# Side-chain swaps in a nanobody against a Granulibacter protein

The target is a cytosolic protein from Granulibacter bethesdensis, or possibly one domain of it. Its modelled binding site consists of helical surfaces and a short loop.

Target sequence: MMAGGHRSLATDLALIIRLESSTGEERVTIGRLQLLRLLALAGLDRTEAFSALTSARTRTVHISKERLHPVLLMARRRIETCQNEQAEKDQTE

Starting nanobody (VHH) sequence: QLQLVESGGGLVQAGGSMRLSCAASRNITDYMMGWHRQAPGKQRELVAKILNYFTNYADSVKGRFTISRDNTKNTVYLQMNSLKVEDTAVYYCAASVDGEVWDYWGQGTQVTVSS

Every structure and binding verdict here comes from computation rather than experiment. Residues are numbered sequentially along each chain, not by an antibody scheme. Each design makes one swap in the template, the best binder so far.

## 1. What does F to I at position 54 do?

Binder F54, in the CDR2 loop, has no assignable contacts because the starting design cannot be placed reliably on the target. Predicted affinity decreases with the swap. The variant's placement is also uncertain, so contacts cannot explain the loss. F54 stays.

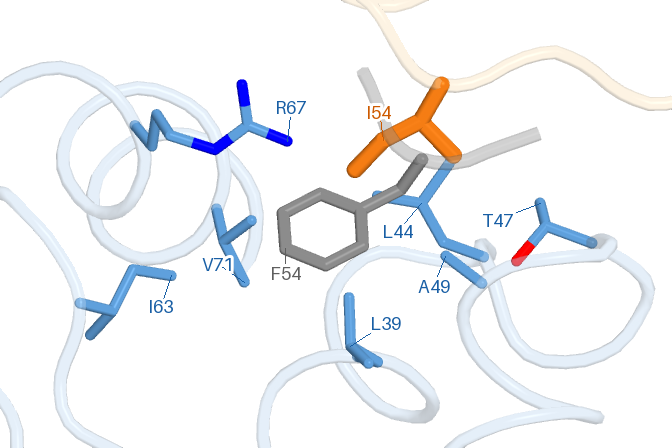
F to I at position 54, with the old side chain gray, the new one orange and target residues, including L44, A49 and V71, blue. In every panel, a dashed line is a polar contact in that particular model; the description keeps to bonds found in a majority of the models.

## 2. How does E to Y at position 100 fare?

Binder E100, in CDR3, likewise has no dependable contacts. This design is a far better predicted binder and becomes the template. Y100 rests against target M1, L41, G43 and R78 and hydrogen-bonds to the A40 backbone. A broad ring probably covers this patch better than a carboxylate, which is costly to bury.

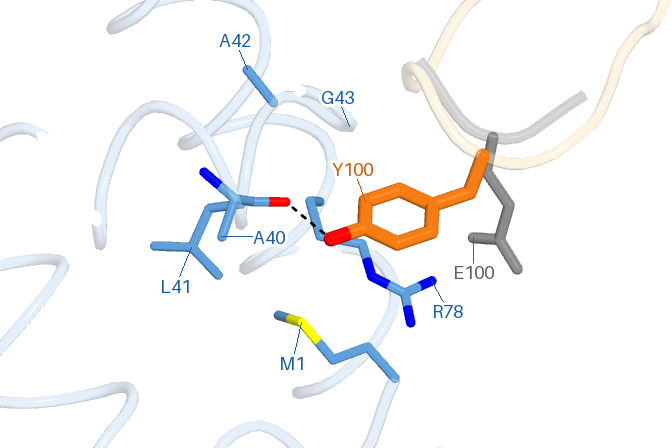
E to Y at position 100, near target M1, A40, L41, G43 and R78.

## 3. What follows from T to E at position 55?

Binder T55, in CDR2, only grazes target T47 and E48. Predicted affinity is about the same, and the template stands. E55 just brushes target T47, suggesting a peripheral position with room for a charge.

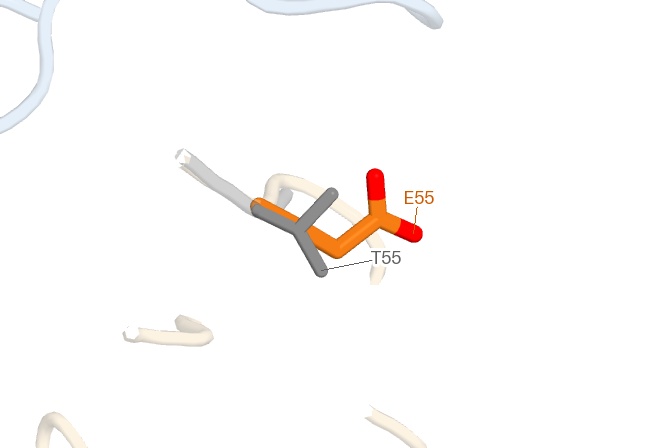
T to E at position 55, with no target residue close enough to draw.

## 4. What happens with K to F at position 49?

Binder K49, in CDR2, hydrogen-bonds to the backbone of target G43. The modelled interface deteriorates sharply, so K49 stays. The variant has no reliable placement, plausibly because a bulky ring cannot replace lysine's flexible reach and hydrogen bond to the loop.

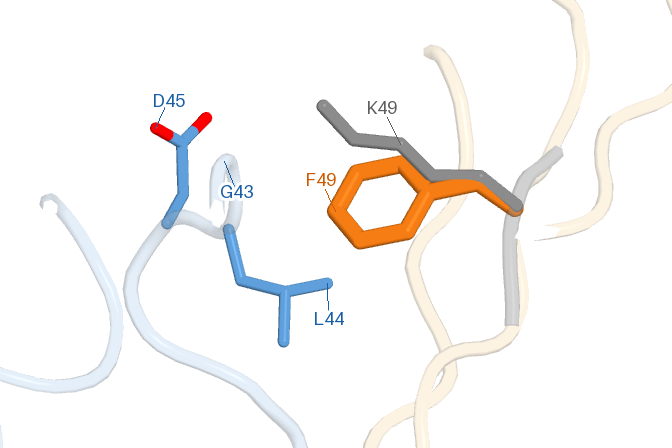
K to F at position 49, overlaid on the template's pose beside target G43, L44 and D45.

## 5. How does Y to L at position 53 compare?

Binder Y53, in CDR2, lies against target R67. The design scores about level with the template and is set aside. Leucine keeps that contact, while binder F54 gains one with target L53. Packing against the arginine apparently needs no ring.

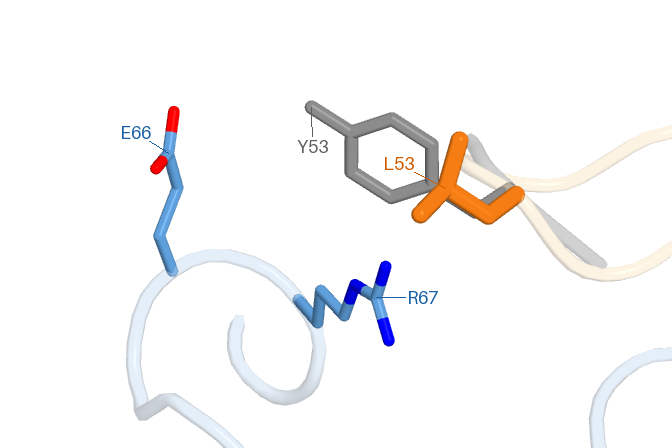
Y to L at position 53, beside target E66 and R67.

## 6. What does G to E at position 99 change?

Binder G99, in CDR3, makes only glancing contact with target A42, G43 and M74. The swap is predicted to impair binding severely, and G99 remains. No dependable pose emerges. Glutamate may force a charge into a close, largely nonpolar space.

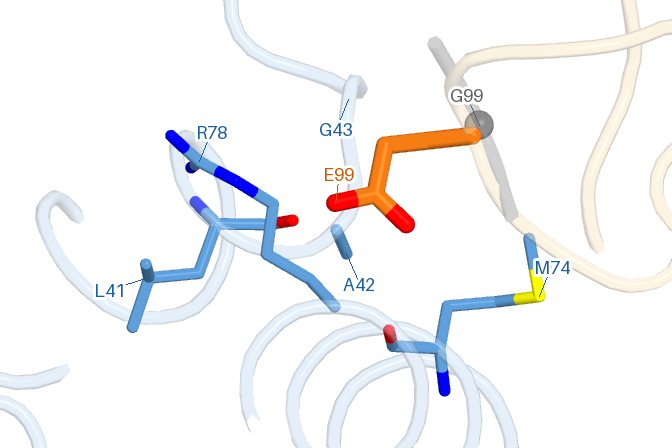
G to E at position 99, near target A42, G43 and M74.

## 7. Where does N to S at position 56 lead?

Binder N56, in CDR2, contacts target L44 and D45 and hydrogen-bonds to the backbones of D45 and R46. The variant is a poorer predicted binder and is dropped. S56 only skims target D45 and E48, though the backbone of binder Y57 gains a hydrogen bond to target E48. Losing the loop contacts may be what costs this particular template.

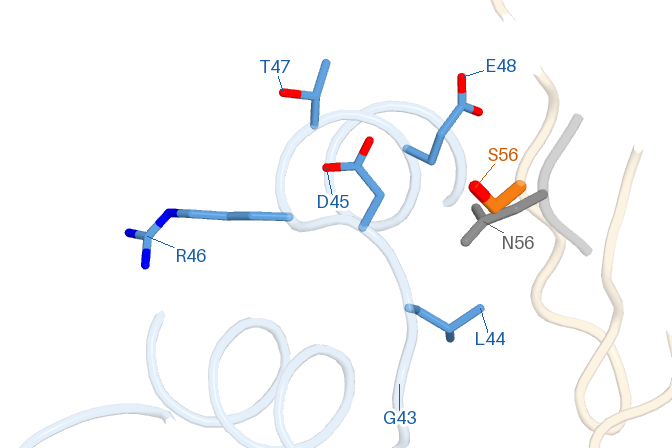
N to S at position 56, with target L44, D45, R46 and E48.

## 8. How does F to Q at position 54 fare?

In the current template, binder F54 nestles among target L39, L44, T47, A49 and V71. Predicted affinity decreases greatly, so F54 is kept. The model can no longer place the binder with confidence. A polar amide probably suits this mostly hydrophobic patch poorly.

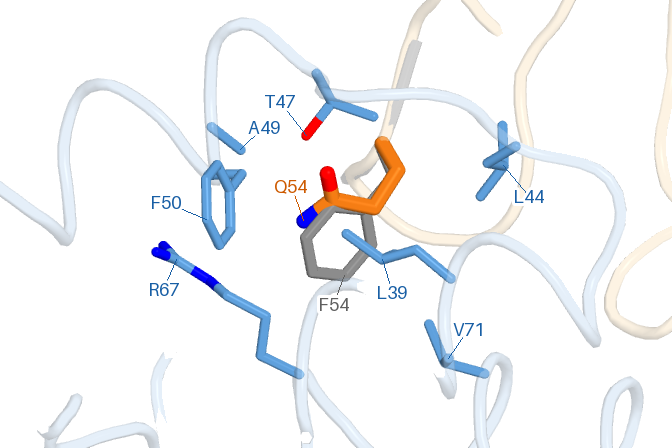
F to Q at position 54, overlaid on the template's pose among target L39, L44, A49 and V71.

## 9. What does F to V at position 54 do?

Binder F54 starts in the same patch, around target L44 and V71. Predicted binding holds roughly steady, and the template is unchanged. V54 meets target L44, A49, A52 and L53. Binder N56 gains a hydrogen bond to target E48 and binder D98 packs against target R78, while binder L51 loses target V71. These adjustments may compensate for a smaller nonpolar group. Isoleucine was tested before Y100 was present, so it is not directly comparable.

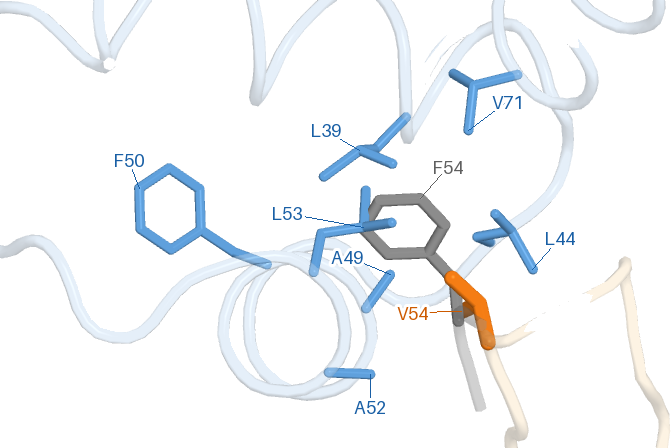
F to V at position 54, among target L44, A49, A52 and L53.

## 10. What follows from Y to F at position 100?

Binder Y100 touches target M1, L41, G43 and R78 and hydrogen-bonds to the A40 backbone. The two designs score about alike, and Y100 stays. F100 keeps target L41, G43 and R78 but loses M1 and the hydrogen bond, suggesting that the ring matters more than the hydroxyl.

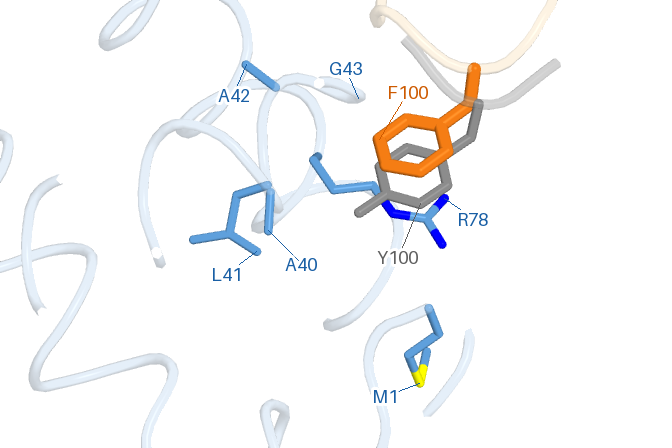
Y to F at position 100, near target A40, L41, G43 and R78.

## 11. What happens with V to R at position 101?

Binder V101, in CDR3, has no persistent contact with the target. Predicted affinity increases, and R101 joins the template. The arginine has no consistent partner in this design either, so the contacts leave the gain unexplained.

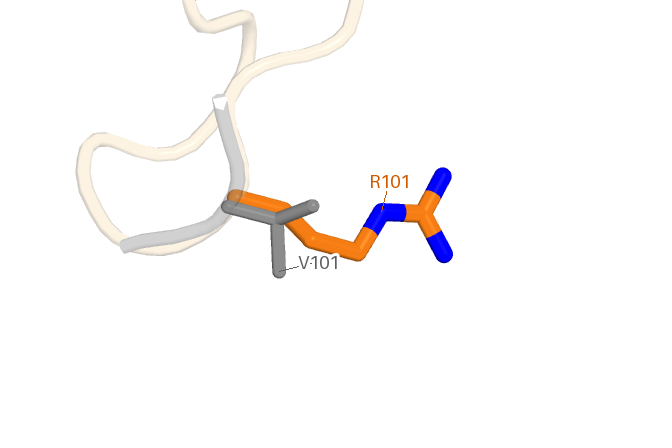
V to R at position 101, with no target residue near enough to show.

## 12. How does N to F at position 52 compare?

Binder N52, in CDR2, sits against target P70. The modelled interface improves, and F52 is carried forward. Its ring spans target H69 and P70, probably burying more surface. Binder Y53 gains contact with target L53 and a hydrogen bond to the R67 backbone, while binder F54 trades target L39 for A52. Binder M32 and L51 lose target L44 and V71, respectively, so the benefit may involve wider repacking.

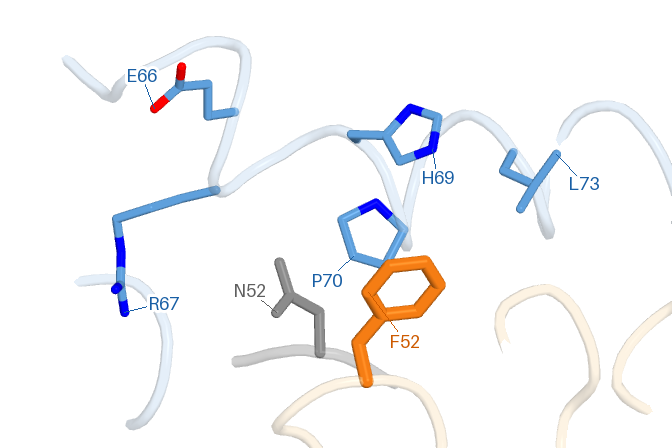
N to F at position 52, beside target R67, H69 and P70.

## 13. What does V to E at position 97 change?

Binder V97, in CDR3, hydrogen-bonds through its backbone to target R77. Predicted affinity hardly moves, and V97 remains. E97 makes the same bond, which likely tolerates the swap because it uses main-chain atoms.

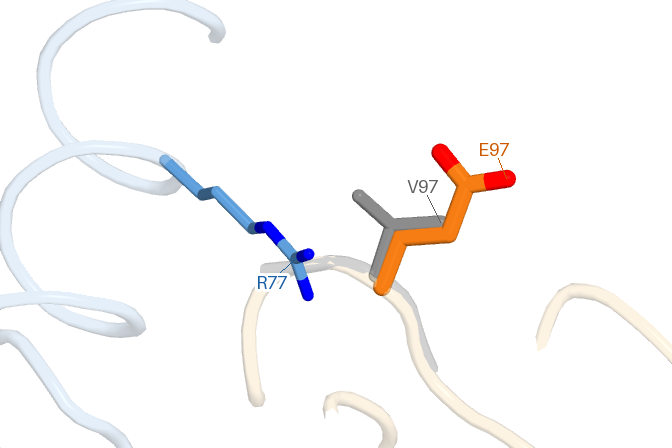
V to E at position 97, beside target R77.

## 14. Where does N to D at position 56 lead?

In this template, binder N56 hydrogen-bonds to target E48. The design scores far below the template and is dropped. D56 lies against target T47 instead, and the salt bridge from binder K62 to target E48 disappears. Binder Y53 and F54 also change partners. Repulsion from the acidic target residues D45 and E48 is a likely cause.

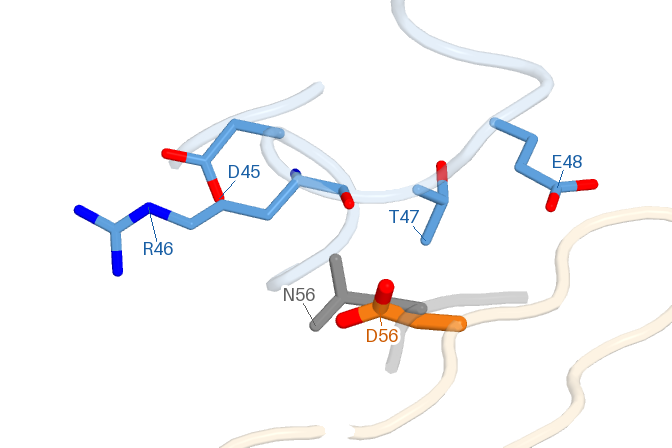
N to D at position 56, with target D45, R46, T47 and E48.

## 15. How does N to G at position 56 fare?

Binder N56 again starts with its hydrogen bond to target E48. The variant is a comparable predicted binder, and N56 stays. G56 scarcely reaches target E48, so the bond seems dispensable here, and aspartate's penalty more likely reflects its charge. Lost contacts alone may therefore not explain serine's result in the earlier template.

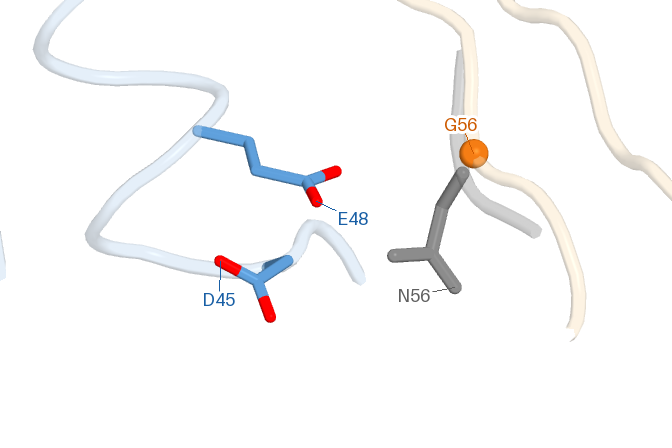
N to G at position 56, near target D45 and E48.

## 16. What does D to Y at position 98 do?

Binder D98, in CDR3, contacts target R77, R78 and T81, with a salt bridge to R78 and a hydrogen bond to T81. The result is a far poorer predicted binder, so D98 is retained. Y98 keeps only the packing against target R77. A compact, negative side chain probably matches these arginines much better than a large neutral ring.

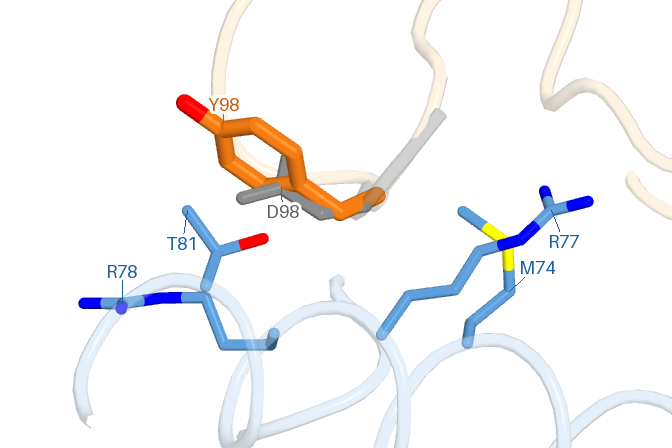
D to Y at position 98, with target M74, R77, R78 and T81.

## 17. What happens with G to P at position 99?

Binder G99 lightly brushes target A42, G43 and M74. The swap is predicted to leave binding much the same, and the template stands. P99 fits against target A42, M74 and R78, and binder M32 also reaches M74. However, target R77 loses its hydrogen bond to binder V97 and its packing with binder D98. The gains and losses may cancel.

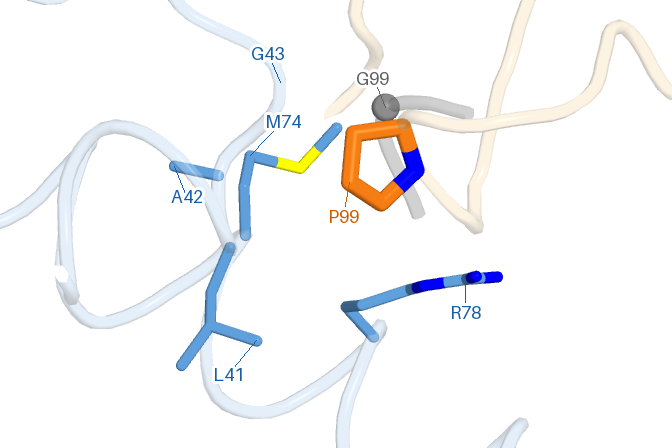
G to P at position 99, near target A42, M74 and R78.

## 18. How does Y to W at position 100 compare?

Binder Y100 covers target L41, G43 and R78 and hydrogen-bonds to the A40 backbone. Predicted affinity is essentially unchanged, so Y100 stays. W100 contacts target L41 and R78 and bonds to the L41 backbone instead. The patch appears to accept several aromatic shapes.

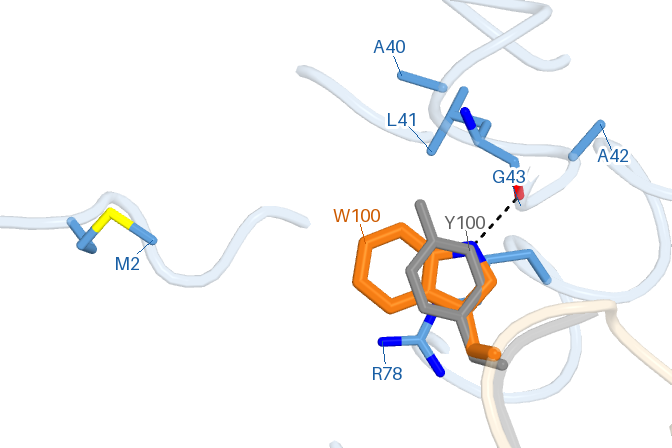
Y to W at position 100, near target A40, L41, G43 and R78.

## What this target wants from a binder

The best design overall is design 12, which combines E to Y at position 100, V to R at position 101 and N to F at position 52. It is a far better predicted binder than the start, with a confidently modelled interface.

Its sequence: QLQLVESGGGLVQAGGSMRLSCAASRNITDYMMGWHRQAPGKQRELVAKILFYFTNYADSVKGRFTISRDNTKNTVYLQMNSLKVEDTAVYYCAASVDGYRWDYWGQGTQVTVSS

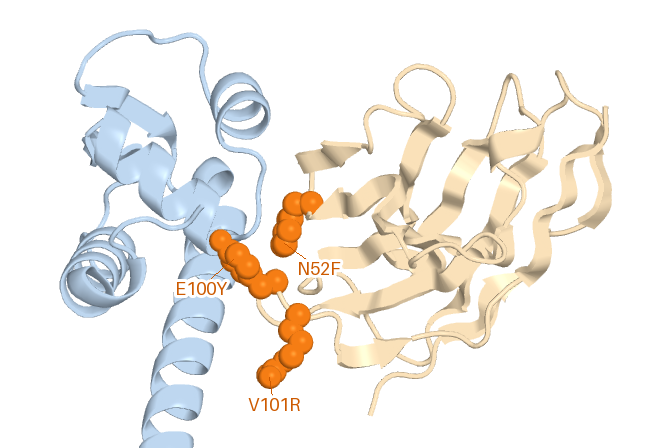
The whole final complex, with the target pale blue, the binder pale orange and the side chains that differ from the start as orange spheres.

In CDR3, the predictions favor an aromatic residue at position 100 against target L41 and R78, with Y, F and W performing similarly. They also favor aspartate at 98, paired with target R78 and T81. Arginine is preferred to valine at 101 and forms a salt bridge with target E85 in the final model, although that contact is not evident when the swap is first made.

In CDR2, the predictions favor phenylalanine at 52 over target H69 and P70, and lysine at 49 reaching the backbone of target G43. Position 54 suits nonpolar F or V against the patch around target L44 and A49, while isoleucine scores lower in the uncertain starting background. Individually, the binder tolerates L at 53, E at 55 or 97, G at 56 and P at 99.

The predictions most strongly disfavor glutamate at binder positions 99 and 100, glutamine at 54, aspartate at 56, and the aromatic swaps at K49 and D98. Serine at 56 carries a smaller penalty. Overall, they favor covering the target's nonpolar patches, keeping the polar contacts of binder K49 and D98, and placing negative charge near target R78 but away from target D45 and E48.